Designing a minibinder against a sterol carrier protein

The target is a sterol carrier protein from Bacillales.

Target sequence: MTVKETIMTVVDKMNKDPEGIQGMNTVYQFDIYGVGNHQLHLKNDSAEYLEEEASEANCIIQMSEENFVKLLEGNLNPTTAFMTGKLKVKGDLSLAIKLQNLLDRYR

Starting minibinder: NHVILSKAQKRRLKRRIIRELRQDLREMHQNVPNMAQALRDLLASDDLSEEEKETIRENYRIFLVANKKQIKQKKRTAREQLAAVDANQ

Computed backbone of the complex, before any changes:
Amino acid sequence: MTVKETIMTVVDKMNKDPEGIQGMNTVYQFDIYGVGNHQLHLKNDSAEYLEEEASEANCIIQMSEENFVKLLEGNLNPTTAFMTGKLKVKGDLSLAIKLQNLLDRYR
Amino acid sequence: NHVILSKAQKRRLKRRIIRELRQDLREMHQNVPNMAQALRDLLASDDLSEEEKETIRENYRIFLVANKKQIKQKKRTAREQLAAVDANQ
Repeated sequence: MTVKETIMTVVDKMNKDPEGIQGMNTVYQFDIYGVGNHQLHLKNDSAEYLEEEASEANCIIQMSEENFVKLLEGNLNPTTAFMTGKLKVKGDLSLAIKLQNLLDRYR
Repeated sequence: NHVILSKAQKRRLKRRIIRELRQDLREMHQNVPNMAQALRDLLASDDLSEEEKETIRENYRIFLVANKKQIKQKKRTAREQLAAVDANQ
């Protein structure tokens, strides 16, 4: 599956059942090596995925395409990836930890 | 602007603010033992070099600092929200 196909599965589930993202006003940015910088906007009890840097991000997560797909599929532990440096975080680290919980809910 | 909260509405809103803060703090306090266990598991691995283990220790220290900072910020934000409710009239 492509990066977009993988993340859109998660985004579609968030929009179908927005309870897990209620009250969030957060922009995640994913800098995917060799692919580009994409953003996930969690606002107004909805999720929108953008293949561009549309606004300033609260949390920037940097990793390889392979690891990003594994993360979304549940085949990469985000805590281990962070601790080993396979996943790098800029900005609000607590938002990166929250993303783990969101992925567990919506995967 | 022209929204004036009743005494009962102020109490309800303040209770919501405190409830949400308490939930956030519970989650953020649980992050510490969870990350500590991840650290122990990784450092016990035979597959990692000493350089890789030092990177893991540094990342754990970064997490601890950031988690404490975010806890303090959550408390500050809640105090500001409570003060704003009290100032409504």

All structures and outcomes here are computed rather than measured, and real binding may differ.

1. The model says E20K strengthens the interface relative to the starting design. Neither Glu20 nor Lys20, in the binder's first helix, makes a steady target contact, so contacts do not explain the gain; a longer-range effect of reversing the charge is possible. Lys20 is carried forward.

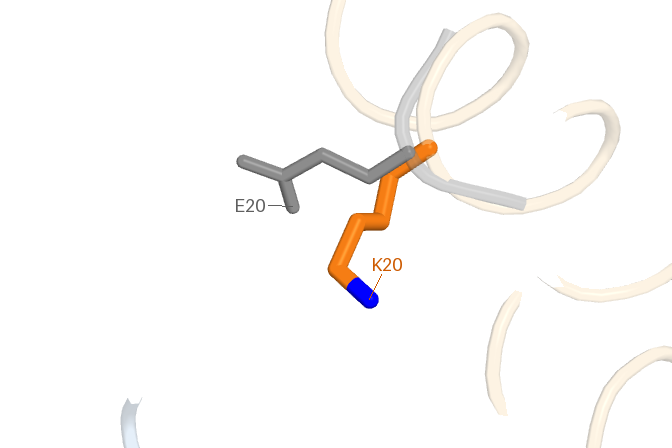
E20K, with no target residue near enough to draw; close-ups show old side chains in gray, new ones in orange and target residues in blue. Dashes in these pictures mark polar contacts in a single prediction; some don't hold up in repeat predictions, and the text doesn't count them.

2. Should K20S be adopted, the target is expected to be held about as tightly as by the best design so far. Serine, like lysine, finds no steady partner on the target. Lys20 stays.

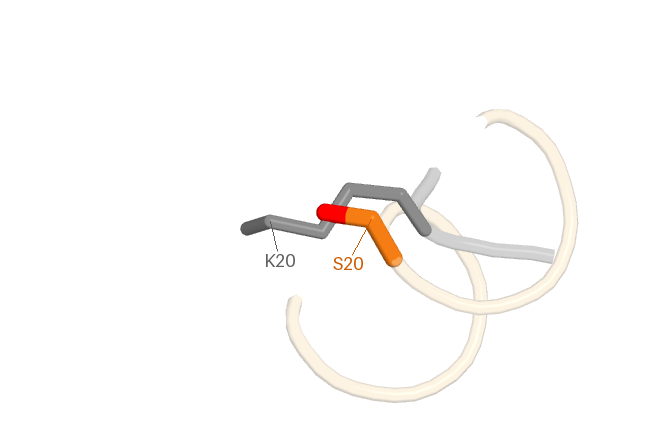
K20S, with no target residue near enough to draw.

3. The thing to know about Y60L with F63Y is that the pair greatly weakens the predicted interaction. In the binder's second helix, Tyr60 rests on target Met83, and Phe63 on target Phe82 and Leu93. The mutant cannot be placed reliably and is dropped. Losing a ring at 60 or bringing a hydroxyl into a nonpolar patch could be responsible.

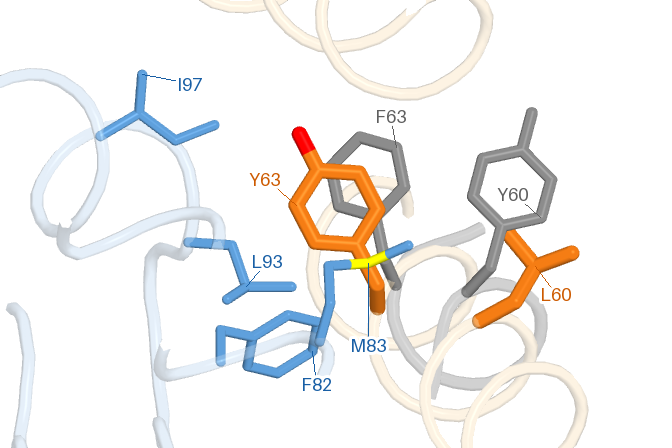
Y60L and F63Y overlaid on the earlier pose, with target Phe82, Met83, Leu93 and Ile97.

4. L42I is evaluated for its effect on binding, and the prediction is strongly unfavorable. Leu42, in the binder's first helix, touches target Met83; isoleucine keeps that contact and adds Thr80. The contacts do not explain the loss, though a beta-branched side chain may fit this helical site poorly. Leu42 stays.

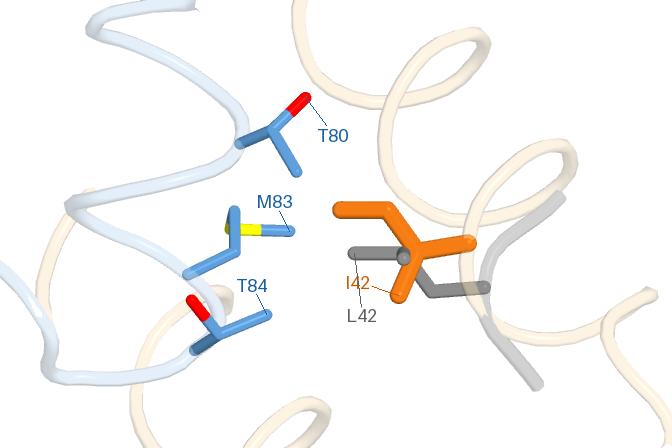
L42I beside target Thr80, Met83 and Thr84.

5. The model says N59S weakens the interface severely. Asn59, in the binder's second helix, hydrogen bonds to the backbone of target Phe82 and Met83. Serine is probably too short to make the same bonds, and no dependable complex emerges. Asn59 stays.

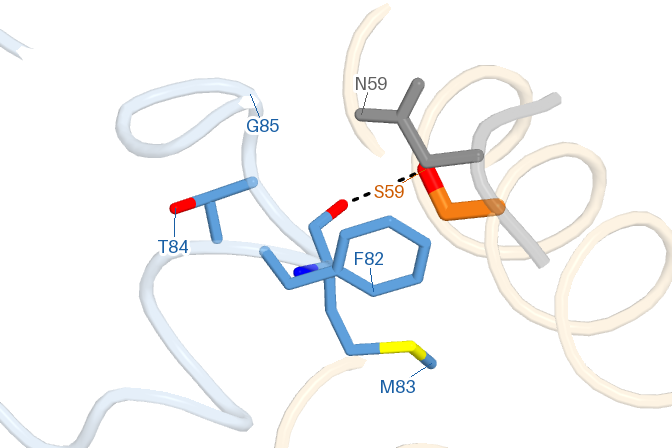
N59S beside target Phe82, Met83, Thr84 and Gly85.

6. Should L42D be adopted, the target is expected to be held far more weakly. The binder's leucine lies against target Met83, where burying a charged aspartate would likely be costly. The mutant's position on the target is uncertain, and it is set aside.

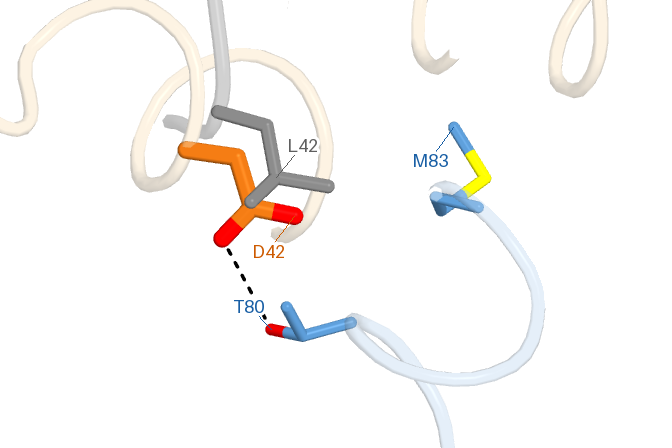
L42D beside target Thr80 and Met83.

7. The thing to know about Y60F with F63W is that together they weaken the predicted interaction. Binder Phe60 still meets target Met83, and Trp63 reaches target Ile97 as well as Phe82 and Leu93. New contacts form elsewhere, but binder Asn59 loses its hydrogen bond to target Phe82, and binder Gln70 shifts from target Asp92 to Gly91. The larger ring may displace the helix, though neither mutation is tested alone. Neither is kept.

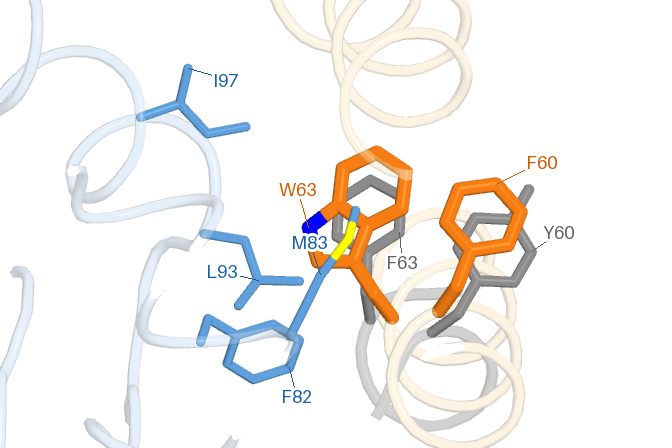
Y60F and F63W beside target Phe82, Met83, Leu93 and Ile97.

8. For Y60L with A66V, the computed verdict on binding is strongly unfavorable. Binder Tyr60 covers target Met83, while Ala66, further along the same helix, touches target Leu93. The mutant has no reliable placement and is dropped. Y60L is shared with design 3, which casts suspicion on it without clearing the valine.

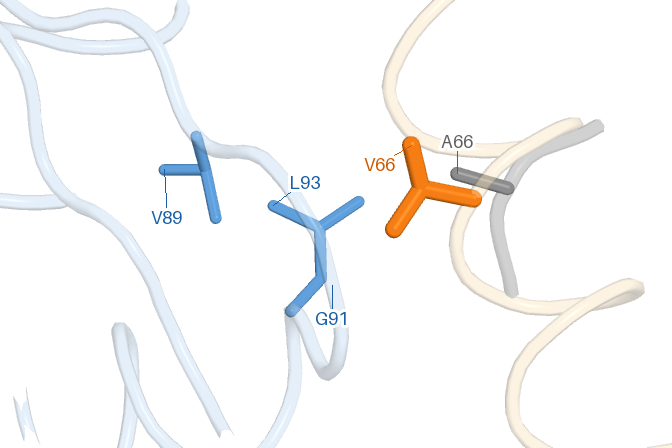
A66V overlaid on the earlier pose, with target Val89, Gly91 and Leu93.

9. The model says N31D with A66N strengthens the interface greatly. Asp31, in the binder's first helix, touches target Ile97 as asparagine did. Binder Asn66 keeps the contact with target Leu93 and adds hydrogen bonds to the backbone of Gly91 and Leu93. Binder Ile62 and Phe63 also gain contacts, with target Phe82 and Ile97 respectively. The hydrogen bonds are a plausible cause, but the two mutations cannot be separated. Both are carried forward.

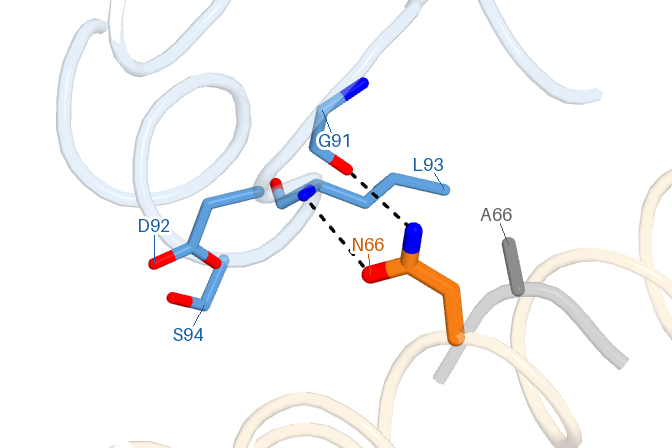
A66N beside target Gly91, Asp92, Leu93 and Ser94.

10. Should Y60V and K74N be adopted, the predicted hold on the target becomes far weaker than in the best design so far. The binder gives up both the ring against target Met83 and the second-helix lysine that forms a salt bridge with target Asp92. Either loss might explain why no clear complex emerges. Neither mutation is kept.

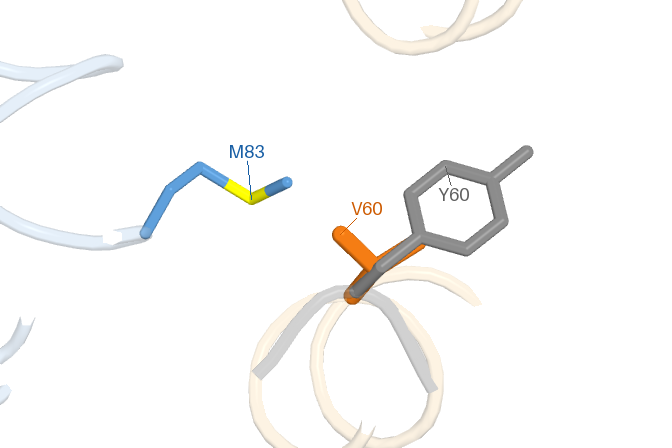
Y60V overlaid on the earlier pose, with target Met83.

11. The thing to know about I56W is that it sharply weakens the modelled interaction. Ile56, in the binder's second helix, fits against target Met83 and Thr84. Tryptophan is probably too bulky for that space, and the mutant cannot be positioned with confidence. Ile56 stays.

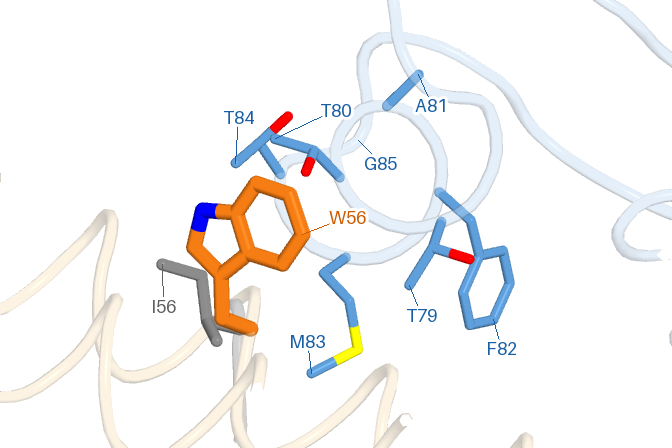
I56W overlaid on the earlier pose, with target Thr79 through Gly85.

12. I56V is evaluated for its effect on binding, and the prediction is roughly neutral. Valine preserves the contacts with target Met83 and Thr84, suggesting that the site tolerates a slightly smaller side chain of similar shape. With no clear gain, Ile56 stays.

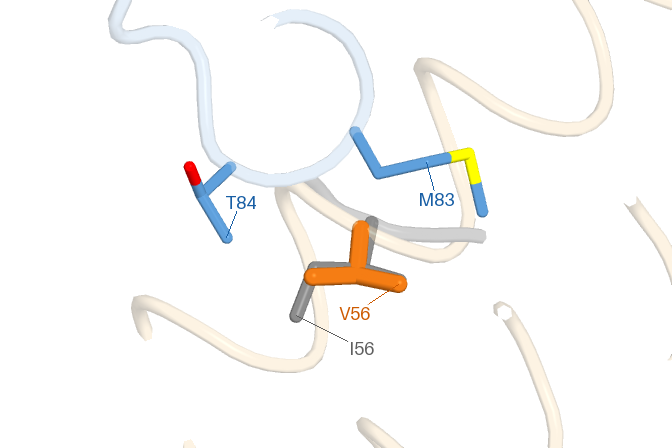
I56V beside target Met83 and Thr84.

13. The model says N59W weakens the interface drastically. Tryptophan lacks the amide that bonds to the backbone of target Phe82 and Met83, and no trustworthy arrangement is found. Since small serine also fares badly, asparagine's particular reach and polarity seem to matter. Asn59 stays.

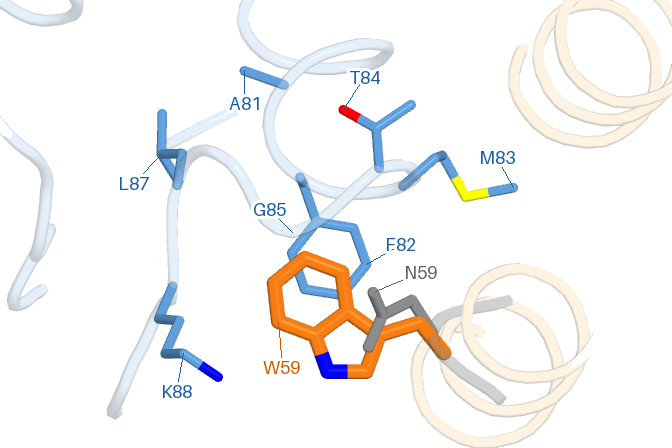
N59W overlaid on the earlier pose, with target Ala81 through Gly85, Leu87 and Lys88.

14. Should Q70R be adopted, the target is expected to be held much more weakly. Gln70, in the binder's second helix, lies against target Asp92. Arginine looks like a natural partner for that acid, yet the mutant has no reliable placement. The contacts do not say why, though its length may be awkward here. Gln70 stays.

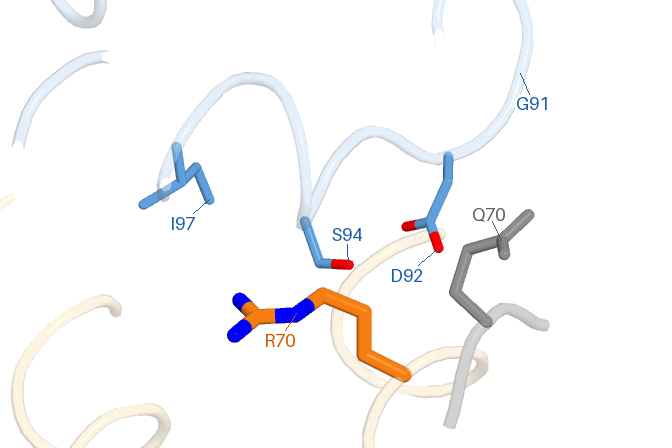
Q70R beside target Gly91, Asp92, Ser94 and Ile97.

15. The thing to know about M35R is that it greatly weakens the predicted interaction. Met35, in the binder's first helix, nestles against target Thr79 and Met83. Arginine presumably forces a charge into this largely nonpolar contact, and the complex becomes uncertain. Met35 stays.

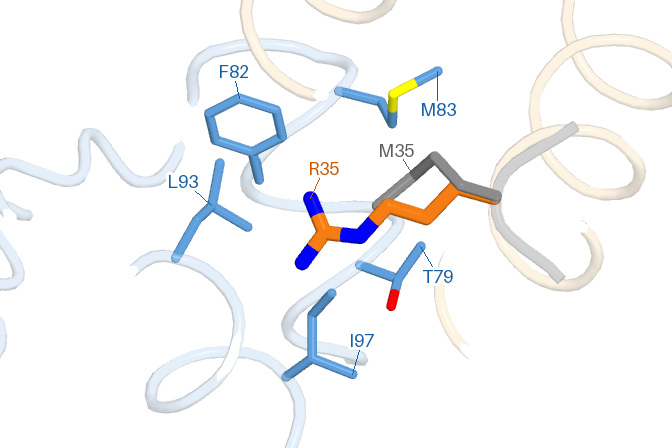
M35R overlaid on the earlier pose, with target Thr79, Phe82, Met83, Leu93 and Ile97.

16. For K20S with K74R, the computed verdict on binding is about neutral. In the best design so far, binder Lys20 sits near the like-charged target Lys98; serine removes that pairing and grazes target Gly23. Binder Arg74 keeps the salt bridge to target Asp92 and adds a hydrogen bond to Ser94, while binder Ile62 loses touch with target Phe82. These changes may offset each other, and neither mutation is kept.

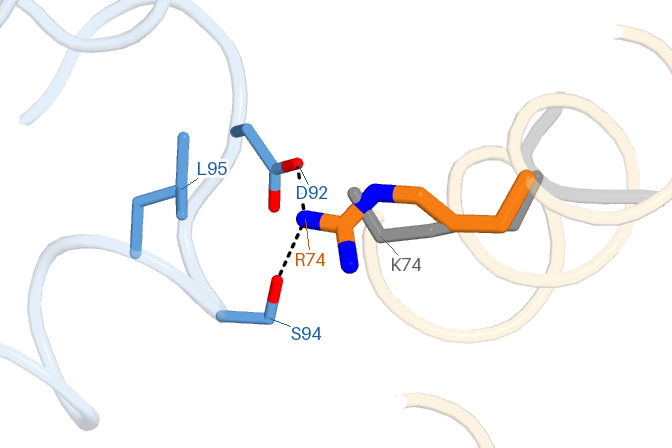
K74R beside target Asp92, Ser94 and Leu95.

17. The model says E27R with I62V leaves the interface about as strong. Glu27, in the binder's first helix, forms a salt bridge with target Lys98. Arginine instead lies against that lysine despite their like charges and hydrogen bonds to the backbone of target Ser94, perhaps in compensation. Binder Val62 touches target Phe82 as isoleucine does. Neither mutation is kept.

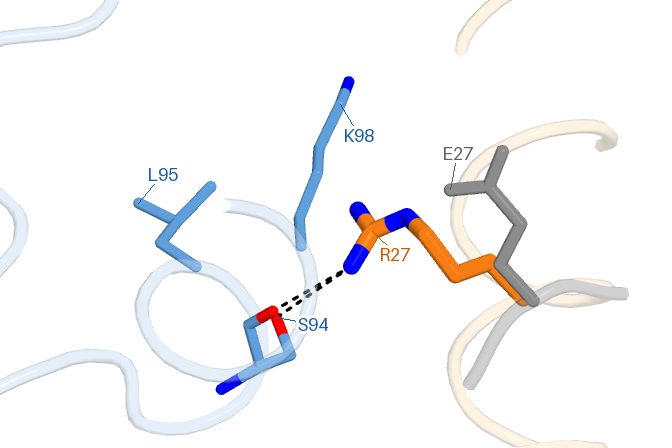
E27R beside target Ser94, Leu95 and Lys98.

18. Should K74Y be adopted, the target is expected to be held more tightly. Binder Lys74 forms a salt bridge with target Asp92, whereas tyrosine both hydrogen bonds to that residue and rests against it. The added surface contact may outweigh the lost charge pair. Tyr74 is kept.

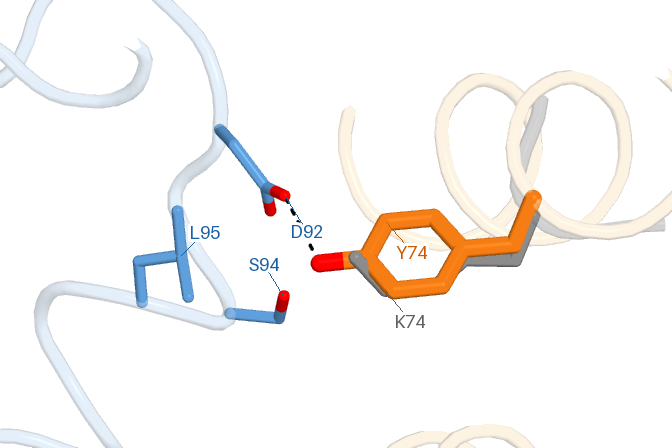
K74Y beside target Asp92, Ser94 and Leu95.

The best design overall is design 18, which carries E20K, N31D, A66N and K74Y. Its interface is modelled with confidence, and it is predicted to bind far better than the start.

Final sequence: NHVILSKAQKRRLKRRIIRKLRQDLREMHQDVPNMAQALRDLLASDDLSEEEKETIRENYRIFLVNNKKQIKQYKRTAREQLAAVDANQ

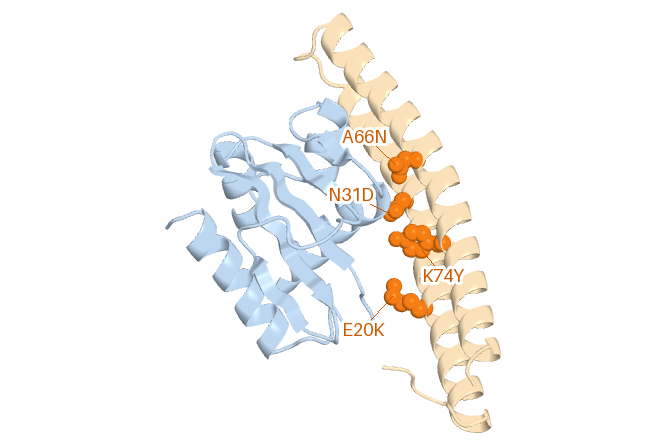
The final complex, with the target pale blue, the binder pale orange and side chains that differ from the start as orange spheres.

The predictions favor a binder that covers the target's Phe82, Met83, Leu93 and Ile97 with well-fitted, largely nonpolar side chains. Binder Met35, Leu39, Leu42, Ile56 and Tyr60 surround target Met83, while binder Phe63 meets target Leu93 and Ile97. Position 42 prefers leucine, and 56 accepts isoleucine or valine. The rings at 60 and 63 seem best left alone, although they are only ever changed in double mutants.

Around this core, the predictions favor hydrogen bonds to the target backbone from binder Asn59 and Asn66, the latter introduced together with Asp31. Facing target Asp92, they favor glutamine at 70 and tyrosine at 74. Binder positions 20, 27 and 62 appear more tolerant, though lysine is preferred to glutamate at 20. The changes to avoid are charge at 35 or 42, great bulk at 56, replacement of Asn59 and arginine at 70.